The surface that the binder covers is a long, helical stretch of phasin from Pararhodospirillum, where hydrophobic side chains lie among polar and charged ones. Every structure and outcome here is a computed prediction, untested by experiment.

Target sequence: MMKSYEDLVKFNKDNLEAATTFTETLSKGMEEVYREAFGYAGKSVDTAIEASKAIASCKTPVEVATVQSKIFKDSVEAFIAQSRKVTEMTNTTLKSAMEPVSARSRELMNSFSLKTA

Starting binder: DDDDDEDEKKIIELAKIAATTDDLLTKTISIILIIRVLLAREHRKFMKFFRGLRKFLRKNKKILKNI

Predicted structure:
């Protein structure tokens, strides 16, 4: 009776704590991902301004083509690198956020499984 | 809010420059700067969202400690 009631109160409190920790960890991680993405976007804007100045300084069509090709190549490489970084940050955040939930779920399964064996 | 109104004023000023200049470089940079203003606006919106979420989570943790 007393152990059963105390177990129920603890069960609900532990679940709420796990949910709160999950949301807090996810929120912090998503904020970091968002800050990274906007940092890249801001750098990309600055790069676009520099690229416009470089093209405007070209005197021949060959110079324009050369500069445009380099800008495009550098931009694609930077985008791919940024996409990989953001994906890894997102995955790391999700793994960290799920750790307390997974541990709690395993604890609950052990409690129920032991009783039925 | 007040920041959004200030951003709108900047966008309108830049759009006037882009529409009236004959210089291609000035026109292009003015358009890119409009994008920069819009990007900063979206950044502020998302940061407000995350600040609100942290405040909500602190409130819930405080309630949980009192149980």
């Amino acid at each position: 009776m007393m152990k059963s009631y105390e177990d129920l109160v603890k069960f609900n409190k532990d679940n709420l704590e796990a949910a709160t920790t999950f949301t807090e960890t996810l929120s912090k991680g998503m904020e970091e991902v968002y800050r990274e993405a906007f940092g890249y976007a801001g750098k990309s804007v600055d790069t676009a301004i520099e690229a416009s100045k470089a093209i405007a300084s070209c005197k021949t069509p060959v110079e324009v083509a050369t500069v445009q090709s380099k800008i495009f190549k550098d931009s694609v490489e930077a985008f791919i690198a940024q996409s990989r970084k953001v994906t890894e940050m997102t995955n790391t955040t999700l793994k960290s956020a799920m750790e307390p939930v997974s541990a709690r779920s395993r604890e609950l399964m052990n409690s129920f499984s032991l009783k039925t064996a | 809010d007040d920041d959004d109104d200030e951003d709108e004023k900047k966008i309108i000023e830049l759009a006037k420059i882009a529409a009236t200049t004959d210089d291609l470089l000035t026109k292009t940079i003015s358009i890119i700067l409009i994008i920069r203003v819009l990007l900063a606006r979206e950044h502020r919106k998302f940061m407000k969202f995350f600040r609100g979420l942290r405040k909500f989570l602190r409130k819930n943790k405080k309630i949980l400690k009192n149980i």

The starting binder is the first running best. Each round alters the running best and is compared with it, and every change falls in the binder's second helix.

## Round 1: I32T

I32T replaces a hydrophobic isoleucine with a smaller, polar threonine. The starting binder has no reliable placement on the target, so none of its residues, I32 included, has known partners. Introducing I32T lowers the predicted affinity, and the change is dropped. The variant is also unplaced, so the loss of hydrophobic surface is only a possible cause.

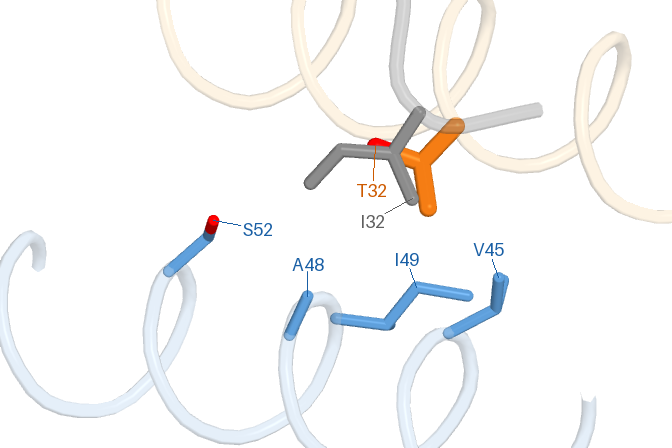
I32T near target V45, A48, I49 and S52, with the old side chain in gray, the new one in orange and target residues in blue. The close-ups each come from a single predicted structure, whose polar contacts are dashed; a bond that most other predictions lack is treated as absent in the text.

## Round 2: R36V

R36V exchanges a long, positive arginine for a short, branched valine. Compared with the running best, the variant is predicted to bind worse. Its placement stays uncertain, though the lost reach or charge may matter.

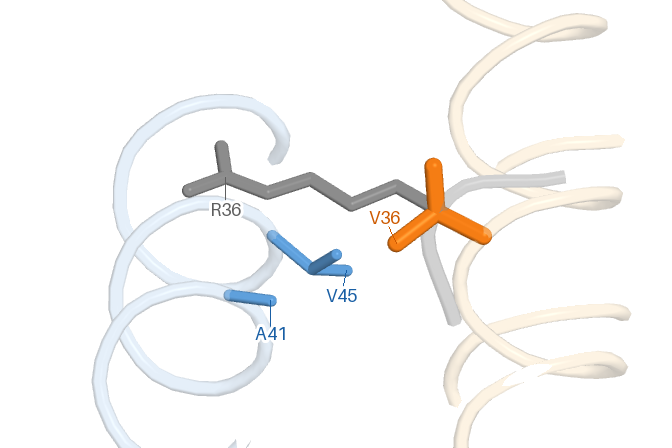
R36V near target A41 and V45, with the old binder laid onto the new pose.

## Round 3: R54K

R54K swaps one positive side chain for another. The binder carrying it roughly matches the running best in predicted binding and is not kept. No clear pose emerges, but the tie suits so conservative a change.

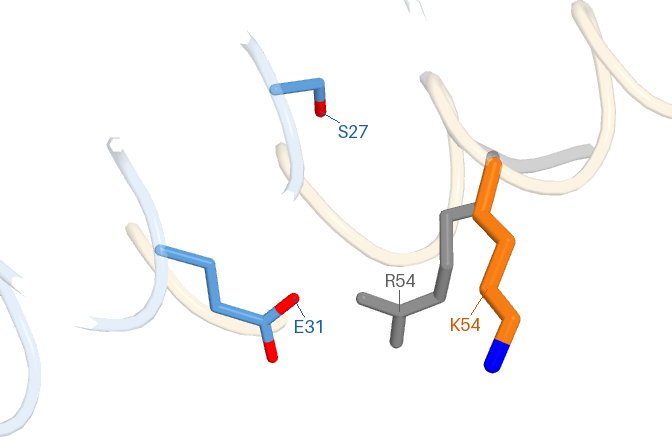
R54K near target S27 and E31.

## Round 4: F50K

F50K puts a charged lysine in place of an aromatic ring. This leaves predicted binding about as it was. With neither design firmly placed, the tie says little about what the ring could contribute.

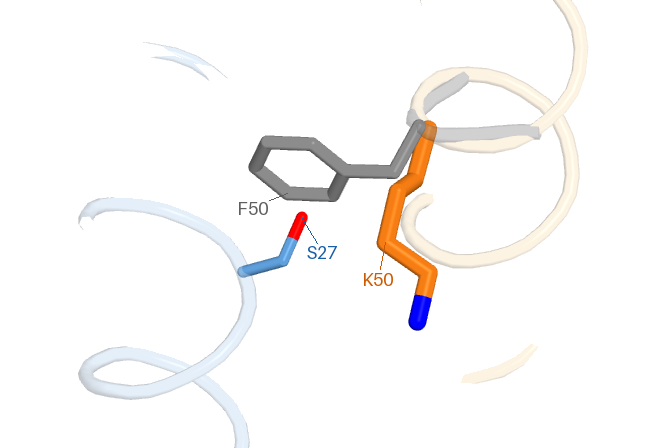
F50K near target S27, with the old binder laid onto the new pose.

## Round 5: R54Y

R54Y replaces the arginine with a neutral, aromatic tyrosine. Introducing it lowers the predicted affinity. No contacts can be assigned, but the contrast with lysine suggests that the rigid, bulky ring is a poor substitute.

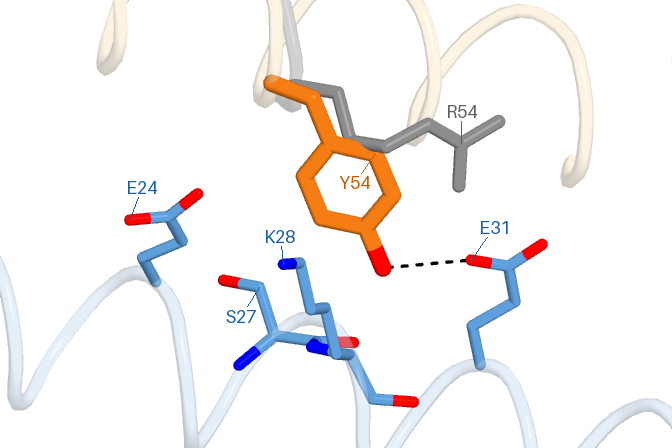
R54Y near target E24, S27, K28 and E31.

## Round 6: F50R and L57M

F50R trades a ring for a positive charge, while L57M trades leucine for the more flexible methionine. The variant's computed binding is worse than that of the running best. It remains unplaced, and neither change can be blamed alone.

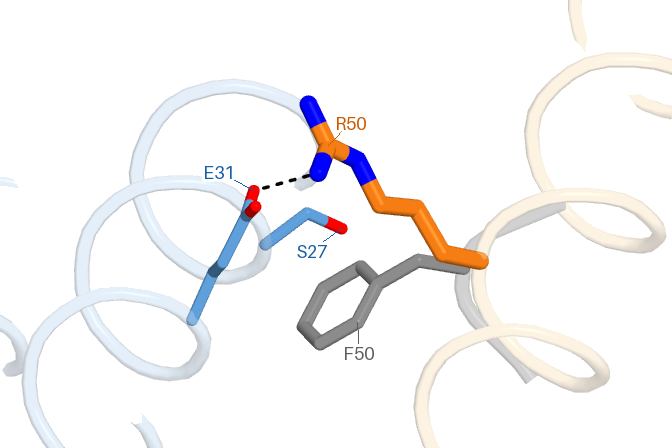
F50R near target S27 and E31, with the old binder laid onto the new pose.

## Round 7: F46L

F46L shrinks an aromatic side chain while keeping it hydrophobic. This binder is predicted to perform about as well as the running best, so F46 stays. There is no dependable pose to interpret.

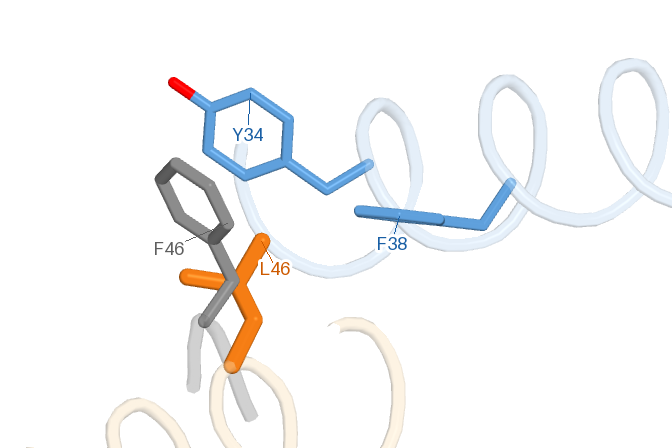
F46L near target Y34 and F38.

## Round 8: I29W

I29W replaces isoleucine with the much larger tryptophan. It leaves the design a weaker binder in prediction. The ring may be hard to accommodate, although the uncertain placement cannot confirm this.

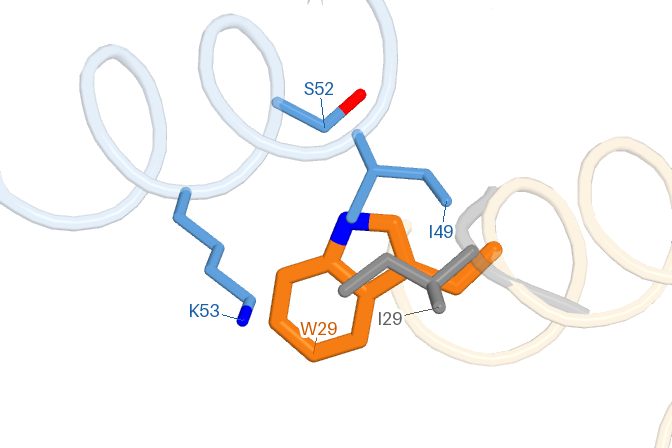
I29W near target I49, S52 and K53.

## Round 9: L25Q and R54H

L25Q makes a hydrophobic position polar, and R54H shortens the arginine to a mostly neutral histidine. Introducing both keeps the predicted affinity about level, and neither is adopted. The pose is unresolved, and each change could be harmless or could offset the other.

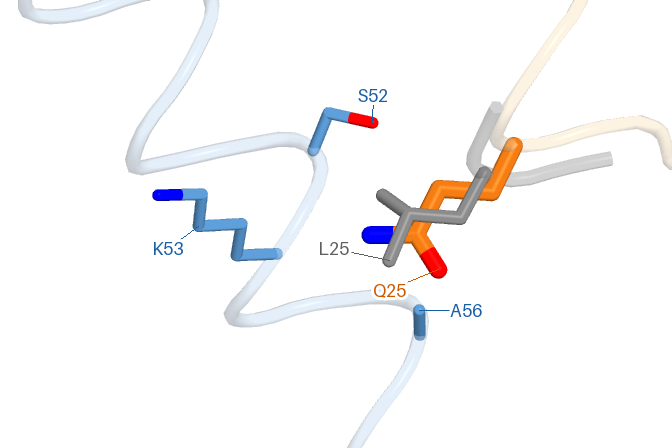
L25Q near target S52, K53 and A56.

## Round 10: L25E

L25E gives the same leucine position a negative charge. Set against the running best, the variant is expected to bind worse. Charge may be less welcome here than glutamine's neutral amide, but no contacts support this, and glutamine was tried only in combination.

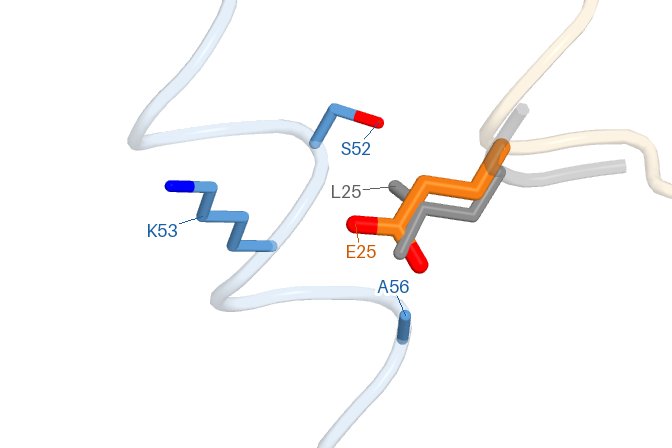
L25E near target S52, K53 and A56.

## Round 11: R36I and L39V

R36I removes a positive charge, and L39V shortens a hydrophobic side chain. The binder carrying both underperforms the running best in predicted binding and has no settled pose. The result echoes R36V, although L39V may contribute.

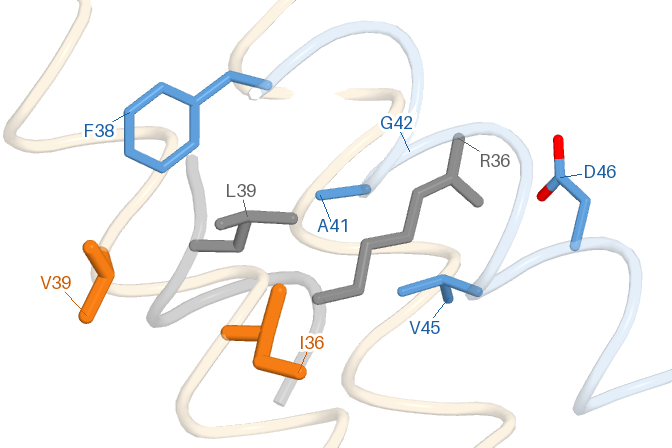
R36I and L39V near target F38, A41, G42, V45 and D46.

## Round 12: H43E

H43E replaces a histidine, whose partners are unknown, with a negative glutamate. It leaves the design a far stronger binder in prediction, and the variant becomes the running best.

The binder now takes a well-defined position, with its second helix along the target and E43 against the target's F38. Glutamate's methylene groups can rest on an aromatic ring while its charge stays in water. It also favors helices more than histidine does, which may help. The modest F38 contact does not by itself explain so large a gain.

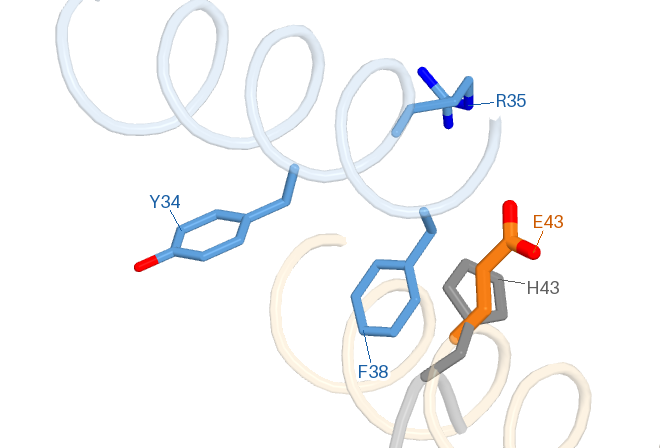
H43E near target Y34, R35 and F38.

## Round 13: L39I and L53I

L39I and L53I each turn a leucine into its isomer. Binder L39 rests on the target's A41, and L53 on the target's S27. Introducing the pair raises the predicted affinity, and both are carried forward.

I39 keeps A41 and also reaches the target's F38, while I53 still meets S27. Branching closer to the backbone may improve the fit, but neither change is isolated.

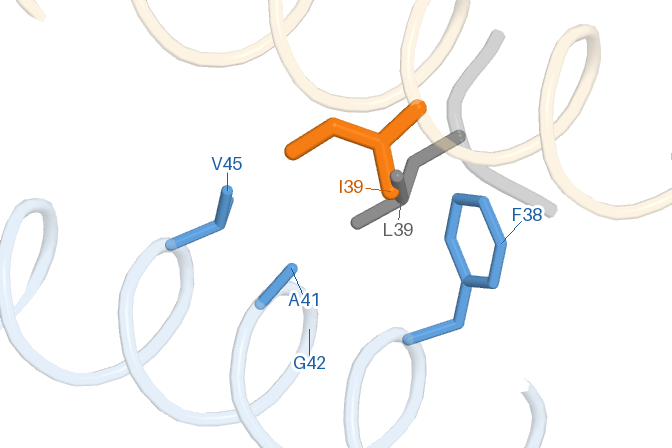
L39I near target F38, A41, G42 and V45.

## Round 14: I32L

I32L makes the opposite swap, at a residue that lies against the target's A48 and I49. Compared with the running best, the variant is predicted to bind better, and it takes over.

L32 has the same partners, but its neighbors shift. Binder L33 now meets the target's I49 and R36 meets the target's G42, while I39 leaves F38. Leucine probably seats this part of the helix more closely. Together with the poorer threonine result, this suggests a hydrophobic site that is sensitive to shape.

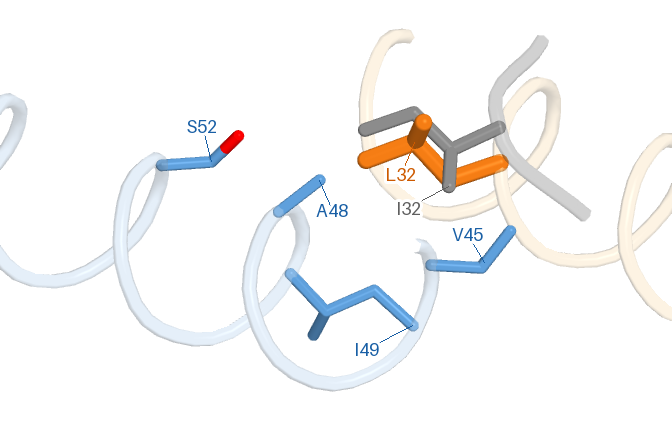
I32L near target V45, A48, I49 and S52.

## Round 15: K65L

K65L replaces a lysine that has no lasting contact with the target. The binder carrying it about equals the running best in predicted binding, so K65 stays.

L65 touches the target's K13 and E17 and makes a backbone hydrogen bond to K13, but binder L64 loses its own bond to K13 and its contact with E17. Binder K61 loses its salt bridge to the target's E24. Meanwhile, binder F50 gains a backbone hydrogen bond to the target's S27, and R54 settles against E24 and S27. The gains and losses appear to cancel.

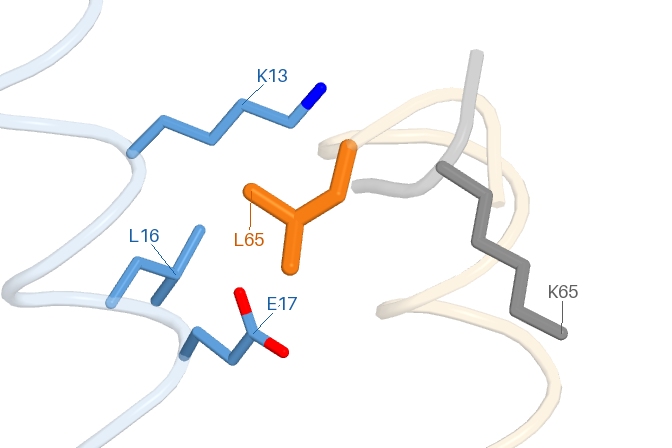
K65L near target K13, L16 and E17.

## Round 16: F46S and I63F

F46S removes a ring that lies against the target's Y34 and F38, and I63F adds one at a position with no regular partner. The pair leaves an about equally good binder in prediction and is not kept.

S46 touches F38 but no longer Y34, and F63 finds no steady partner. The ring at position 46 seems dispensable, at least alongside I63F.

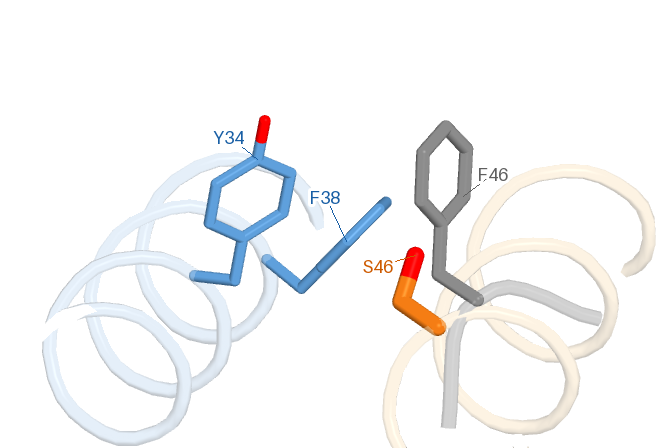
F46S near target Y34 and F38.

## Round 17: L57Q

L57Q puts a polar amide in place of a leucine that rests on the target's T23 and E24. Introducing it keeps the predicted affinity about the same, and L57 is retained.

Q57 still lies against E24 and forms hydrogen bonds to the target's S27 and the backbone of T23, while binder F50 loses touch with S27. This polar patch seems to accept either packing or hydrogen bonding, perhaps because the new bonds only replace those made with water.

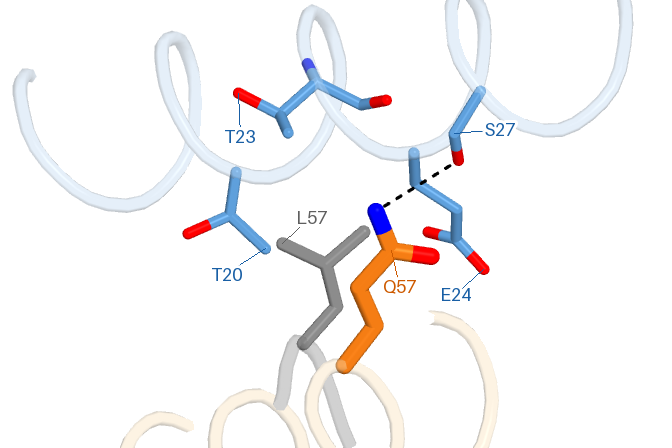
L57Q near target T20, T23, E24 and S27.

## Round 18: R36F

R36F replaces an arginine that lies across the target's G42 and V45 and forms a salt bridge with its D46. Against the running best, the variant's predicted binding is far worse, and it is discarded.

The binder no longer has a reliable placement. Arginine can cover small, nonpolar residues with its stem while its tip reaches the aspartate, whereas phenylalanine cannot pair with that charge. The same limitation fits the earlier valine and isoleucine results.

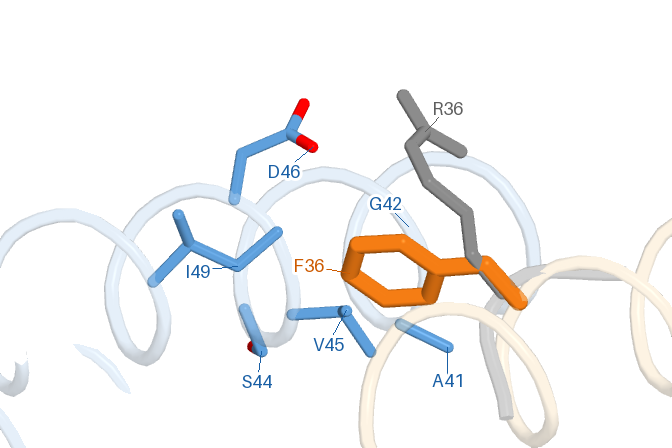
R36F near target G42, V45 and D46, with the variant laid onto the earlier design's pose.

## Round 19: E42G and E43H

E42G removes a side chain, and E43H restores the original histidine. Both glutamates rest on the target's F38. The binder carrying these changes underperforms the running best in predicted binding, so the glutamates stay.

G42 only grazes F38, while H43 still lies against it. Lost packing and glycine's tendency to loosen helices may both contribute, as may the reversal of H43E. Since histidine also reaches F38, that contact alone is unlikely to be glutamate's advantage.

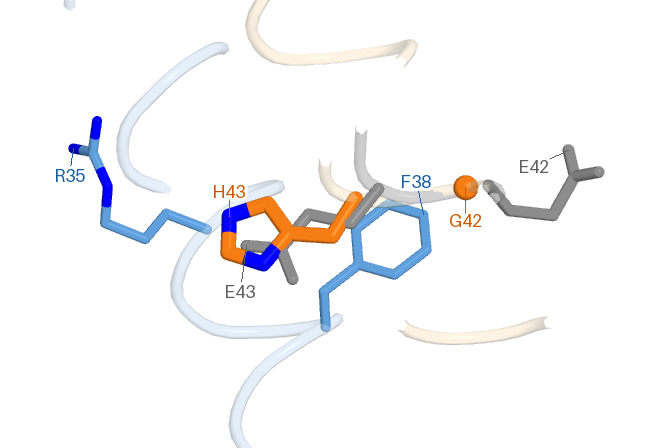
E42G and E43H near target R35 and F38.

## What this target wants

The best design overall comes from round 14. It carries I32L, L39I, H43E and L53I, and is predicted to bind far better than the starting binder, with a well-defined interface.

Final binder: DDDDDEDEKKIIELAKIAATTDDLLTKTISILLIIRVLIAREERKFMKFFRGIRKFLRKNKKILKNI

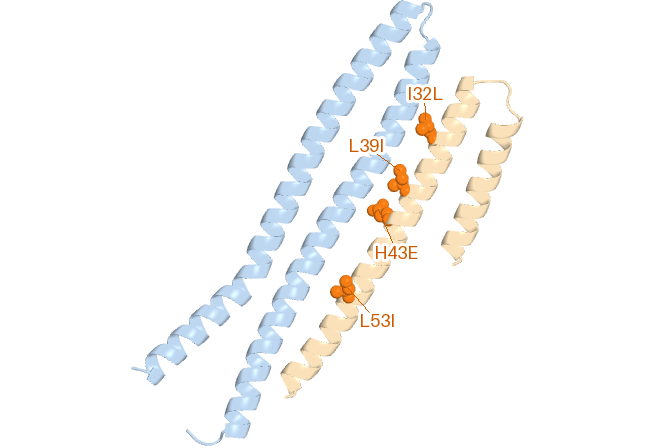
The final complex, with the target in pale blue, the binder in pale orange and side chains that differ from the start as orange spheres.

The predictions favor a long helix that follows the target from K13 to A56. At one end, binder L25, I29, L32 and L33 cover the target's A48, I49, S52, K53 and A56. Medium-sized hydrophobic side chains suit this patch, especially leucine at 32. Glutamate at 25, tryptophan at 29 and threonine at 32 are disfavored, though all were tried before the binder had a clear pose.

In the middle, the strongest predicted preferences are for arginine at 36, paired with the target's D46, and glutamate at 43, beside the target's F38. Hydrophobic replacements at 36 are best avoided, as is glycine at 42 combined with histidine at 43. The isoleucines at 39 and 53 are supported only as a pair.

Further along, binder F46, M47 and F50 cover the region around the target's Y34. R54 and K61 supply positive partners for the target's E31 and E24, and L64 and I67 make backbone hydrogen bonds to its K13. The predictions are more tolerant along this stretch, where position 46 accepts smaller residues, position 57 takes leucine or glutamine, and hydrophobic changes at 63 and 65 bring no evident gain.